# A nanobody against a Bacteroidota phosphoribosylpyrophosphate synthetase

The target is a phosphoribosylpyrophosphate synthetase from Bacteroidota, or possibly just one domain of it. The site spans a helix near the C-terminus, the neighbouring strands and the loops around them.

Target sequence: MEKTNMDSLVTVLAAVEKLGFQSQFEVNGKNLVSLKTDQHFLSTEVKIAHYYRFEGESSPDDSSIMYAIECNTGEKGTLIDGYGPSANLETANFITTVNSIKK

Starting nanobody: EVQLVESGGGVVQPGGSLRLSCAASGSAVSFLNMYWYRQAAGIERELIATINDDGSTQYVDSVKGRFTISRDNSENTMYLQMNSLRAEDTGLYYCAAIEFLEYGLEVYWGQGTLVTVSS

Predicted complex (target, then binder):
């Protein structure tokens, strides 16, 4: 019996896309970058509406988090954290600075 | 509602060691993703180490092999063991945490502890 993380992730991604979170984001340095619009956002310019956690199939270290993000322009999309060590650090830094600036 | 309090900062000579503590209240550290940041004068705060709620850890290259992040669930405290300290490690050290709630997340920051590495 098998259950893959990618099947669960794909299913949730499709659901959040129907809720309007259609852009795919990545973190590059200190900016959130939209792959759809090529716009760059600072952490002060976004909010995290929802998150979803997924268990790793092979190892607990393969676990991931998907963030549903709304930008101040009205653009909505998703950001995935938990892949690769360097990607985790930049994404973790982006997420932590979203709330510290709002304070 | 989570509160973080750093301690253990001080003055140390190059090559020395120091252990920082981040005591948490309001949630168990085993439910938090926790982070150490540092801020040198005139520079933006930088993330240097992470420990996730599953215990996995990551470090930036500049501290890898010299610093070790850990936690003690019974003391509800995260630690940063800093060895082979260099002058460029001087700065304010902050802990931060993310608490994952059923319908959201919260980010918390400590107030910082000063580390000075000087001869």
């Amino acid at each position: 019996m098998e259950k893959t993380n990618m099947d669960s992730l794909v299913t949730v991604l499709a659901a959040v896309e129907k809720l309007g979170f259609q852009s795919q984001f990545e973190v590059n340095g200190k900016n959130l970058v939209s792959l759809k619009t090529d716009q760059h956002f600072l952490s002060t310019e976004v909010k995290i509406a929802h998150y979803y956690r997924f268990e790793g199939e092979s190892s607990p270290d393969d676990s991931s988090i998907m963030y549903a993000i709304e930008c101040n322009t009205g653009e909505k999309g998703t950001l995935i954290d938990g892949y690769g060590p360097s990607a985790n650090l930049e994404t973790a830094n982006f997420i932590t600075t979203v709330n510290s600036i709002k304070k | 509602e989570v509160q973080l309090v750093e301690s253990g900062g001080g003055v140390v000579q190059p090559g020395g060691s120091l252990r920082l503590s981040c005591a948490a209240s309001g949630s168990a550290v085993s439910f938090l993703n926790m982070y150490w940041y540092r801020q040198a004068a005139g520079i933006e705060r930088e993330l240097i180490a992470t420990i996730n709620d599953d215990g996995s850890t990551q470090y930036v290259d500049s501290v890898k092999g010299r610093f070790t992040i850990s936690r003690d669930n019974s003391e509800n405290t995260m630690y940063l063991q800093m060895n082979s300290l260099r002058a460029e490690d001087t700065g304010l050290y902050y802990c931060a945490a993310i608490e994952f709630l059923e319908y959201g997340l919260e980010v918390y920051w400590g107030q910082g502890t000063l580390v000075t590495v000087s001869s």

Every structure and binding outcome here is computed, and none has been measured. Numbering runs sequentially along each chain, with no antibody scheme, and residues belong to the nanobody unless marked as the target's.

In the starting model, Y35, Y37, L47 and I98 lie against the target's helix, while F100, L101 and L105 of CDR3 cover its strands. Salt bridges join E44 to target K30 and D53 to target R53. Each mutant is made from the best design so far, the parent, and its substitutions carry forward only if it improves on that parent.

## 1. Y59P and L101M

Y59 in CDR2 grazes target L89, and L101 in CDR3 makes a backbone hydrogen bond to target Y51. In the prediction, this mutant seems to bind less strongly than the parent. No reliable pose emerges. Proline may distort the strand leaving CDR2, but its effect cannot be separated from the methionine's.

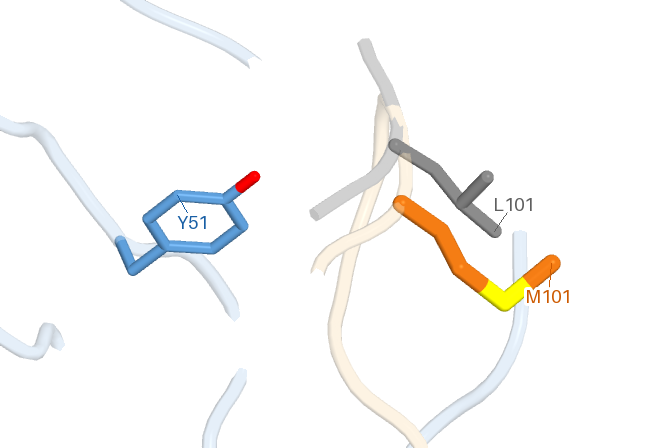
L101M beside target Y51, with the old side chain in gray, the new one in orange and the target in blue. Here and below, any dashes link polar atoms that lie close in one sampled model; the description keeps to bonds found in a majority of the models.

## 2. E106F

E106 in CDR3 makes only glancing contact with target N99. Predicted binding after E106F is tentatively unchanged, so the parent stays. The new ring rests on target I101, while L105 loses its packing against target I48. One hydrophobic contact may simply have been traded for another.

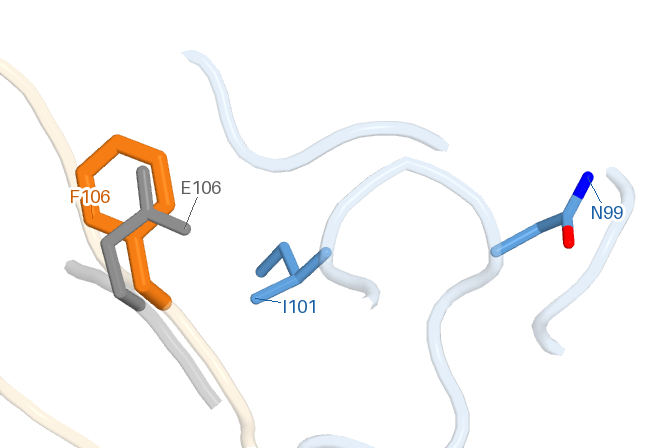
E106F with target N99 and I101.

## 3. D54V and Q58A

Both positions are in CDR2, where D54 brushes target P60 and Q58 lies against target L89. The computed verdict on the pair is reduced binding. The mutant cannot be placed with confidence. Alanine probably gives up the packing that glutamine supplies, though the valine could also be responsible.

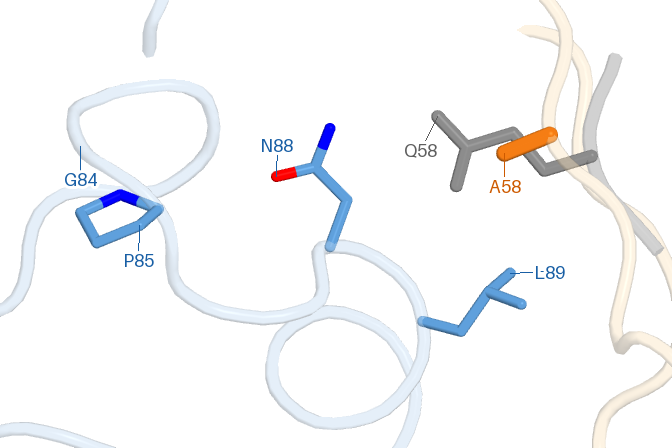
Q58A near target P85, N88 and L89.

## 4. Q58K and Y103D

Q58 leans on target L89, while Y103 in CDR3 has no consistent partner. This mutant appears to bind more strongly than the parent in the model, and both substitutions carry forward.

K58 keeps the contact with target L89, adds packing against target A87 and hydrogen-bonds to the backbone of target P85 and A87. Lysine suits such a loop, offering methylenes to nonpolar side chains and an amine to exposed carbonyls. D103 finds no steady contact, but neither substitution is tested alone, so the gain belongs to the pair.

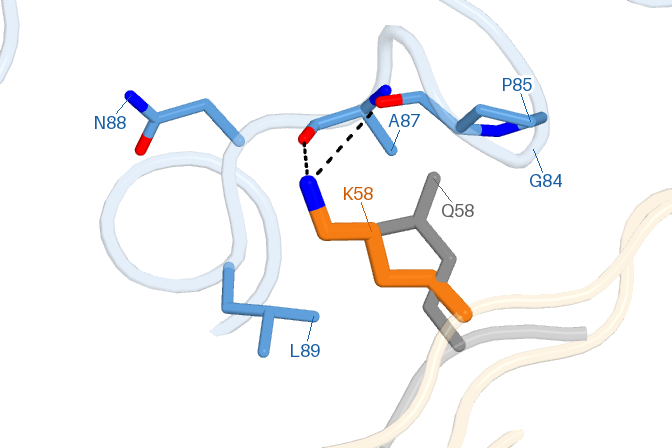
Q58K alongside target P85, A87 and L89.

## 5. S56K

S56 in CDR2 sits just within reach of target D61, Y83 and G84. Binding after S56K is tentatively predicted to fall. There is no trustworthy pose to inspect, but a long, charged side chain may be hard to fit where CDR2 approaches these two target loops.

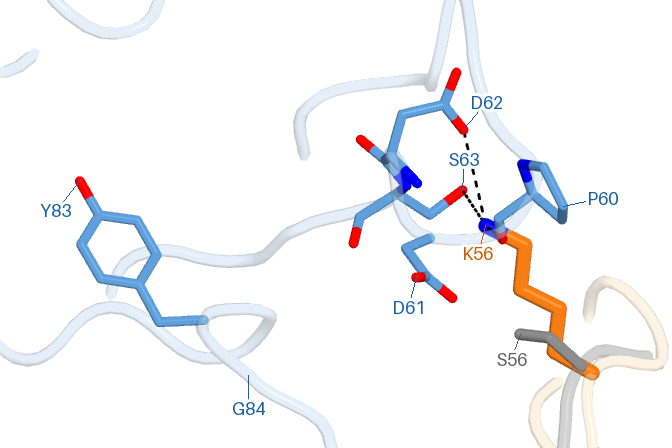
S56K among target D61, S63, Y83 and G84.

## 6. V107N

V107, late in CDR3, packs against target T96 near the end of the helix. The modelled verdict on V107N is improved binding, and this mutant becomes the parent.

Asparagine hydrogen-bonds to the backbone of target T96 and V98. Carbonyls at a helix's C-terminal end lack their usual partners, so a polar side chain plausibly serves them better than valine. Nearby, Y37 exchanges its hydrogen bond to target T96 for packing, and W109 settles on the same threonine. S56 also gains contact with target P85.

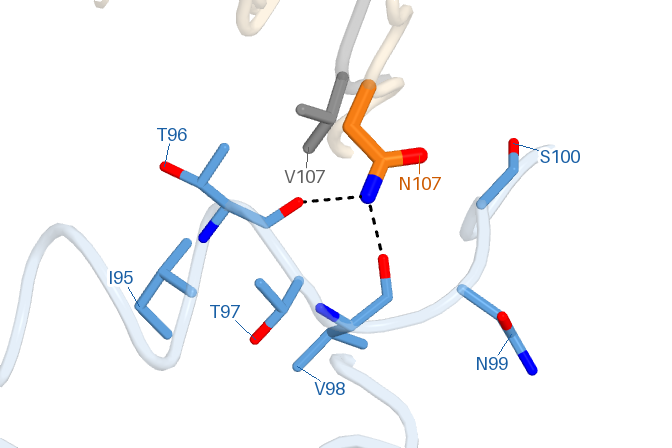
V107N with the target stretch from I95 to S100.

## 7. N33K and D103G

N33 in CDR1 hydrogen-bonds to target Y83, and D103 skims target I101 and K103. The mutant seems, by prediction, to bind far less strongly than the parent. Its pose is unresolved. Lysine may break the bond to the tyrosine, and glycine may loosen CDR3, but either could account for the loss.

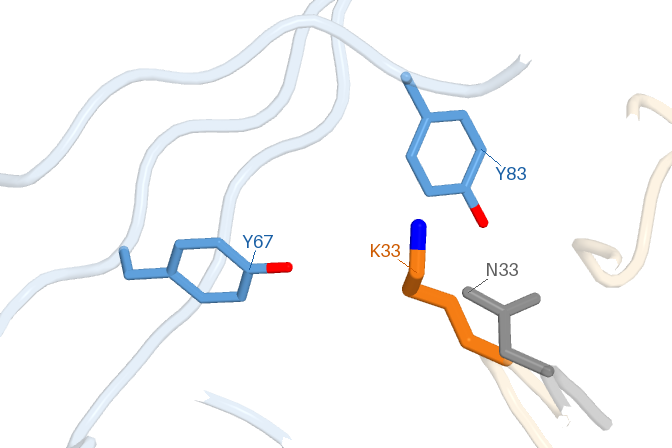
N33K near target Y67 and Y83.

## 8. T57A

T57 in CDR2 has no lasting contact with the target. Computed binding after T57A looks sharply reduced.

Alanine only grazes target P85. Elsewhere, L32 gains packing against target R53 and N52 against target Y83, but F100 leaves target R53 and L101 loses its backbone bond to target Y51. The threonine may support the shape of CDR2 and hence the seating of the whole nanobody, since β-branched residues favour strands.

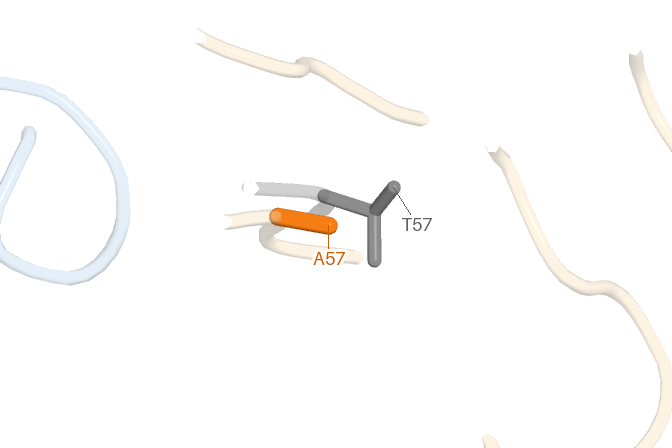
T57A, with no target residue close enough to draw.

## 9. K58F

In this parent, K58 hydrogen-bonds to the backbone of target P85 and lies across target P85, A87 and L89. The predicted verdict on K58F is greatly reduced binding. No dependable pose results. Phenylalanine cannot donate that hydrogen bond, and its rigid ring probably follows the loop less well than a flexible chain.

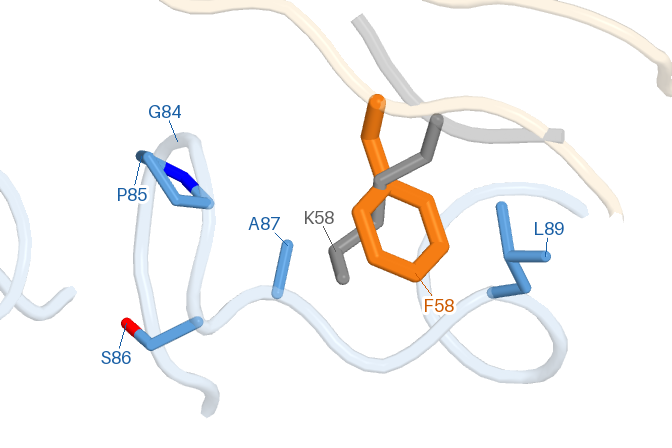
K58F beside target P85, A87 and L89.

## 10. G104V and N107I

G104 in CDR3 lightly touches target Y51 and I101, while N107 bonds to the backbone of target T96 and V98. As modelled, the mutant seems to bind much more weakly than the parent.

V104 packs against target K102, and I107 against target T96 without the hydrogen bonds. The pose shifts, bringing L32 onto target Y51 and I65 while N33 and D53 lose their bonds to target Y83. A nonpolar residue at the helix end is a plausible cost, as is the loss of glycine's flexibility.

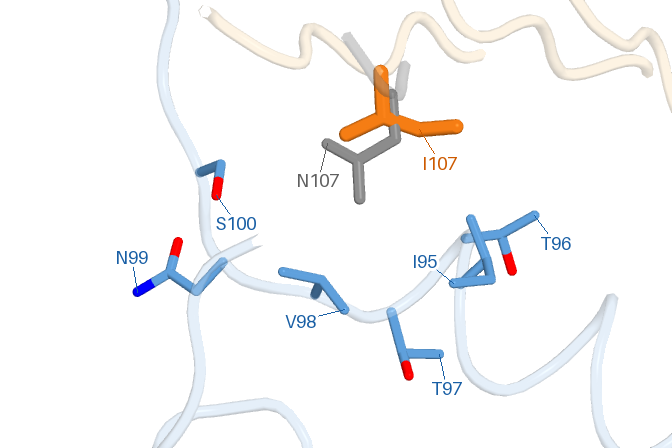
N107I near target T96, V98 and N99.

## 11. D54R

D54 now makes only marginal contact with target Y83 and G84. Predicted binding after D54R is tentatively improved, and the arginine carries forward into the new parent.

R54 forms a salt bridge with target E55 and packs against target Y83, although S56 loses its packing against target P85. The likely advantage combines charge and reach: a short acid near an acidic loop gives way to a long cation that can also lie against an aromatic ring.

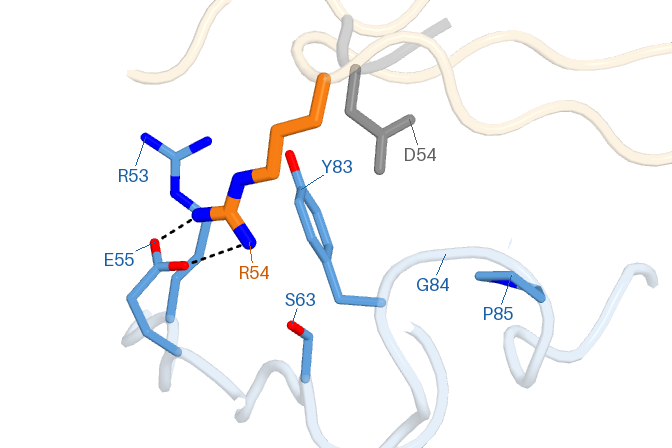
D54R with target R53, E55 and Y83.

## 12. N52M and R54H

N52 in CDR2 brushes target Y83 and G84, while R54 engages target E55 and Y83. The computed verdict on this pair is weaker binding.

Both new residues pack against target Y83, H54 hydrogen-bonds to its backbone, and D103 picks up target K103. The salt bridge to target E55 is gone, however. The added contacts may not repay that loss, though the methionine could carry its own penalty.

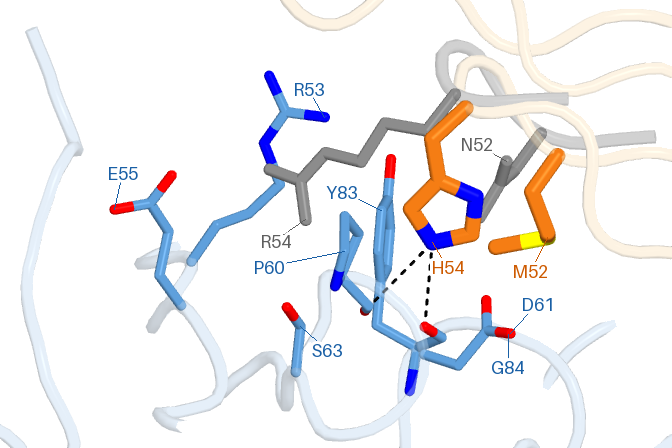
R54H and N52M around target E55, Y83 and G84.

## 13. R54L and N107L

R54 pairs with target E55 and rests on target Y83, and N107 holds the backbone of target T96 and V98. This mutant is expected to bind far less strongly than the parent. It has no convincing pose. Leucine's side chain can supply neither a salt bridge nor a hydrogen bond, so two polar anchors are presumably lost together.

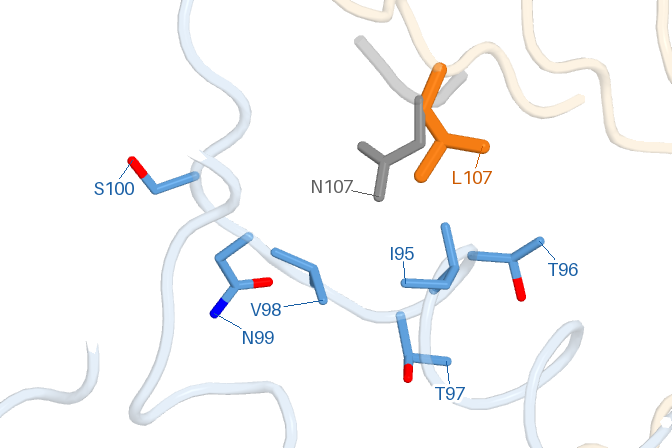
N107L beside target T96 and V98.

## 14. F100P

F100 in CDR3 lies across target Y51, R53 and I65. Modelled binding after F100P appears severely reduced. Proline retains only the contact with target Y51. It probably covers too little of the strand surface, and it may also constrain the backbone next to L101.

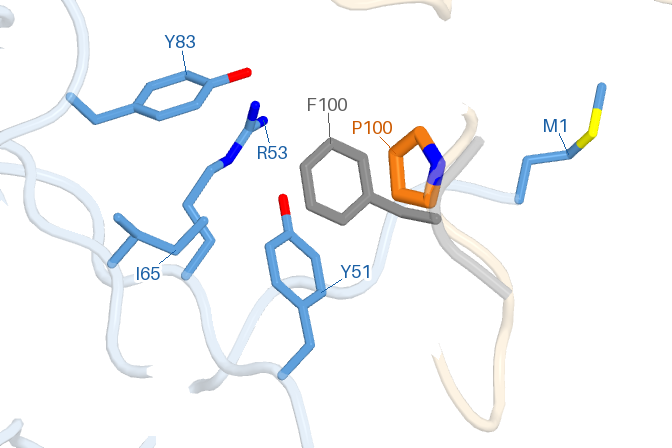
F100P with target Y51, R53 and I65.

## 15. Y108Q

Y108, at the end of CDR3, makes no steady contact with the target. The predicted verdict on Y108Q is reduced binding. Glutamine makes none either, and the only other change is added packing of F100 against target Y83. The contacts do not explain this result.

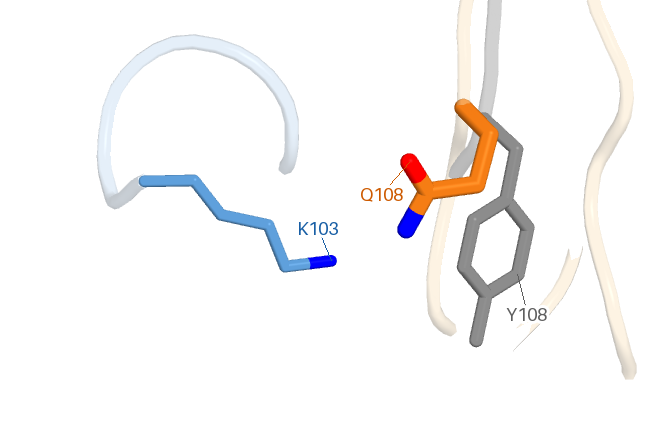
Y108Q and target K103.

## 16. N107Y

The amide of N107 bonds to the main chain of target T96 and V98. In the calculation, the tyrosine mutant seems to bind far more weakly than the parent.

Y107 hydrogen-bonds to the backbone of target I95 and V98 and packs against target T96, V98 and S100, but the nanobody moves. Despite gains such as a salt bridge from K58 to target D81, Y37 loses packing against target N93, and target Y83 loses both its bond to D53 and its packing with R54. The bulky ring apparently fits at the expense of the wider interface.

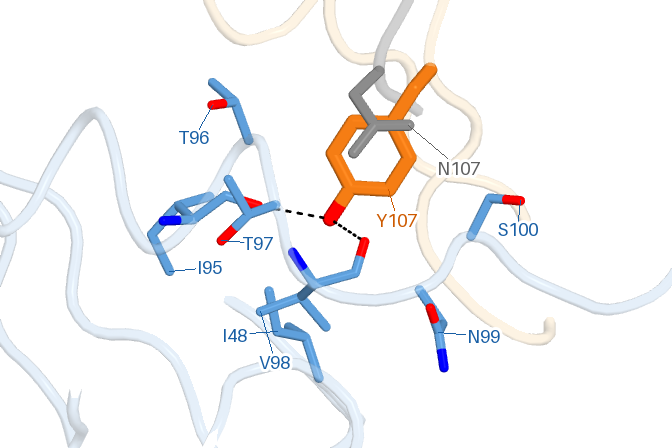
N107Y among target I95, T96, V98 and S100.

## 17. N107T

Threonine replaces the same asparagine, the partner of the target's T96 and V98 backbone. Predicted binding after N107T is tentatively unchanged, and the parent keeps N107. T107 packs against target T96 without either hydrogen bond. Those particular bonds therefore look dispensable, and since threonine is shaped much like valine, polarity in a compact side chain may be what counts.

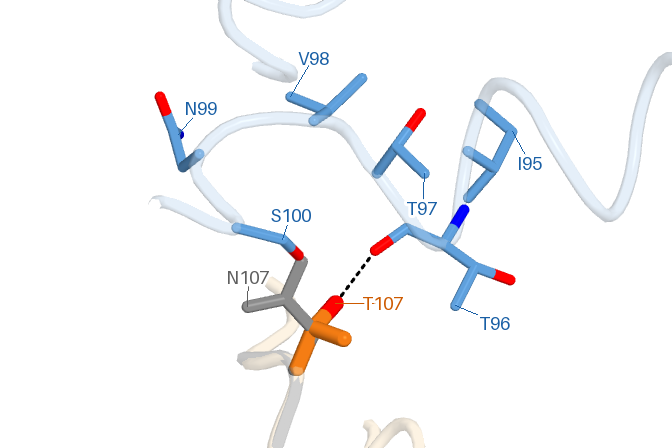
N107T near target T96 and V98.

## 18. S56G and G104E

S56 rests against target G84, and G104 just reaches target Y51. The modelled verdict on this mutant is much weaker binding.

G56 only skims target G84 and P85, E104 grazes target K103, and K58 loses its packing against target A87. Adding a glycine may slacken CDR2, while removing one may strain CDR3. The two effects cannot be told apart here.

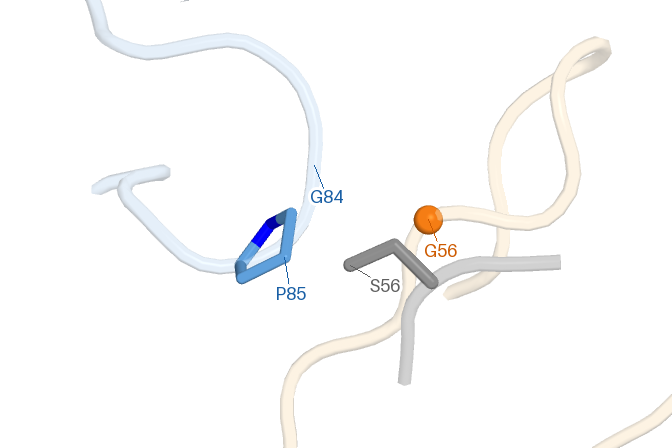
S56G beside target G84 and P85.

## 19. N107S

This substitution shortens N107, which spans the backbone of target T96 and V98. The mutant seems to bind about as strongly as the parent in the prediction, so asparagine stays. Serine keeps the hydrogen bond to target T96, and L105 gains packing against target I95. This again suggests that a small polar residue is enough.

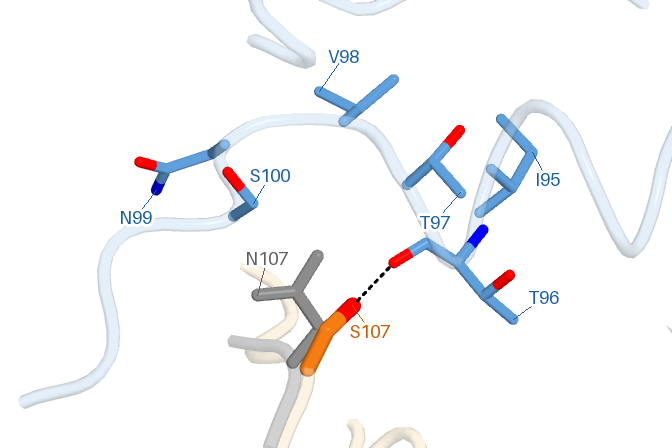
N107S with target I95, T96 and V98.

## The final design

The best design is mutant 11, which carries D54R, Q58K, Y103D and V107N. It is predicted to bind far better than the starting nanobody, with moderate confidence in the modelled interface.

Final sequence: EVQLVESGGGVVQPGGSLRLSCAASGSAVSFLNMYWYRQAAGIERELIATINDRGSTKYVDSVKGRFTISRDNSENTMYLQMNSLRAEDTGLYYCAAIEFLEDGLENYWGQGTLVTVSS

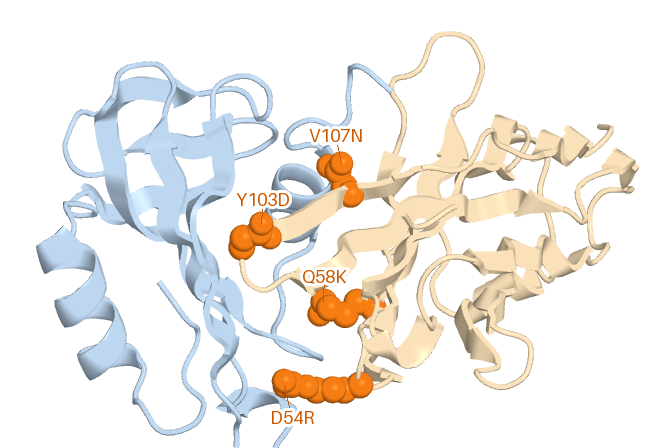
The final complex, with the target in pale blue, the nanobody in pale orange and side chains that differ from the start as orange spheres.

## What the target wants from a binder

The predictions favour hydrophobic cover over the target's strands and helix. F100 supplies a broad ring for target Y51, R53 and I65, beside the backbone bond of L101 and the packing of L105. Y35, Y37, L47 and I98 hold the helix and E44 pairs with target K30, although these five positions are untested.

Around that core, the models prefer polar partners. Position 54 does best with arginine, which reaches target E55 and Y83 while N33 and D53 hydrogen-bond to the same tyrosine. Position 58 appears to suit a long, flexible donor for the backbone of target P85 and A87, with the caveat that lysine arrives together with Y103D. Position 107 calls for something small and polar at the helix end, with asparagine, threonine and serine about equal.

The predictions argue against aromatic rings at 58 and 107, lysine at 56 and proline at 100, and less cleanly against aliphatic residues at 54 and 107 or replacing G104. They also favour keeping T57 and Y108, even though neither steadily touches the target. A new local contact is best judged by what happens to the rest of the modelled interface.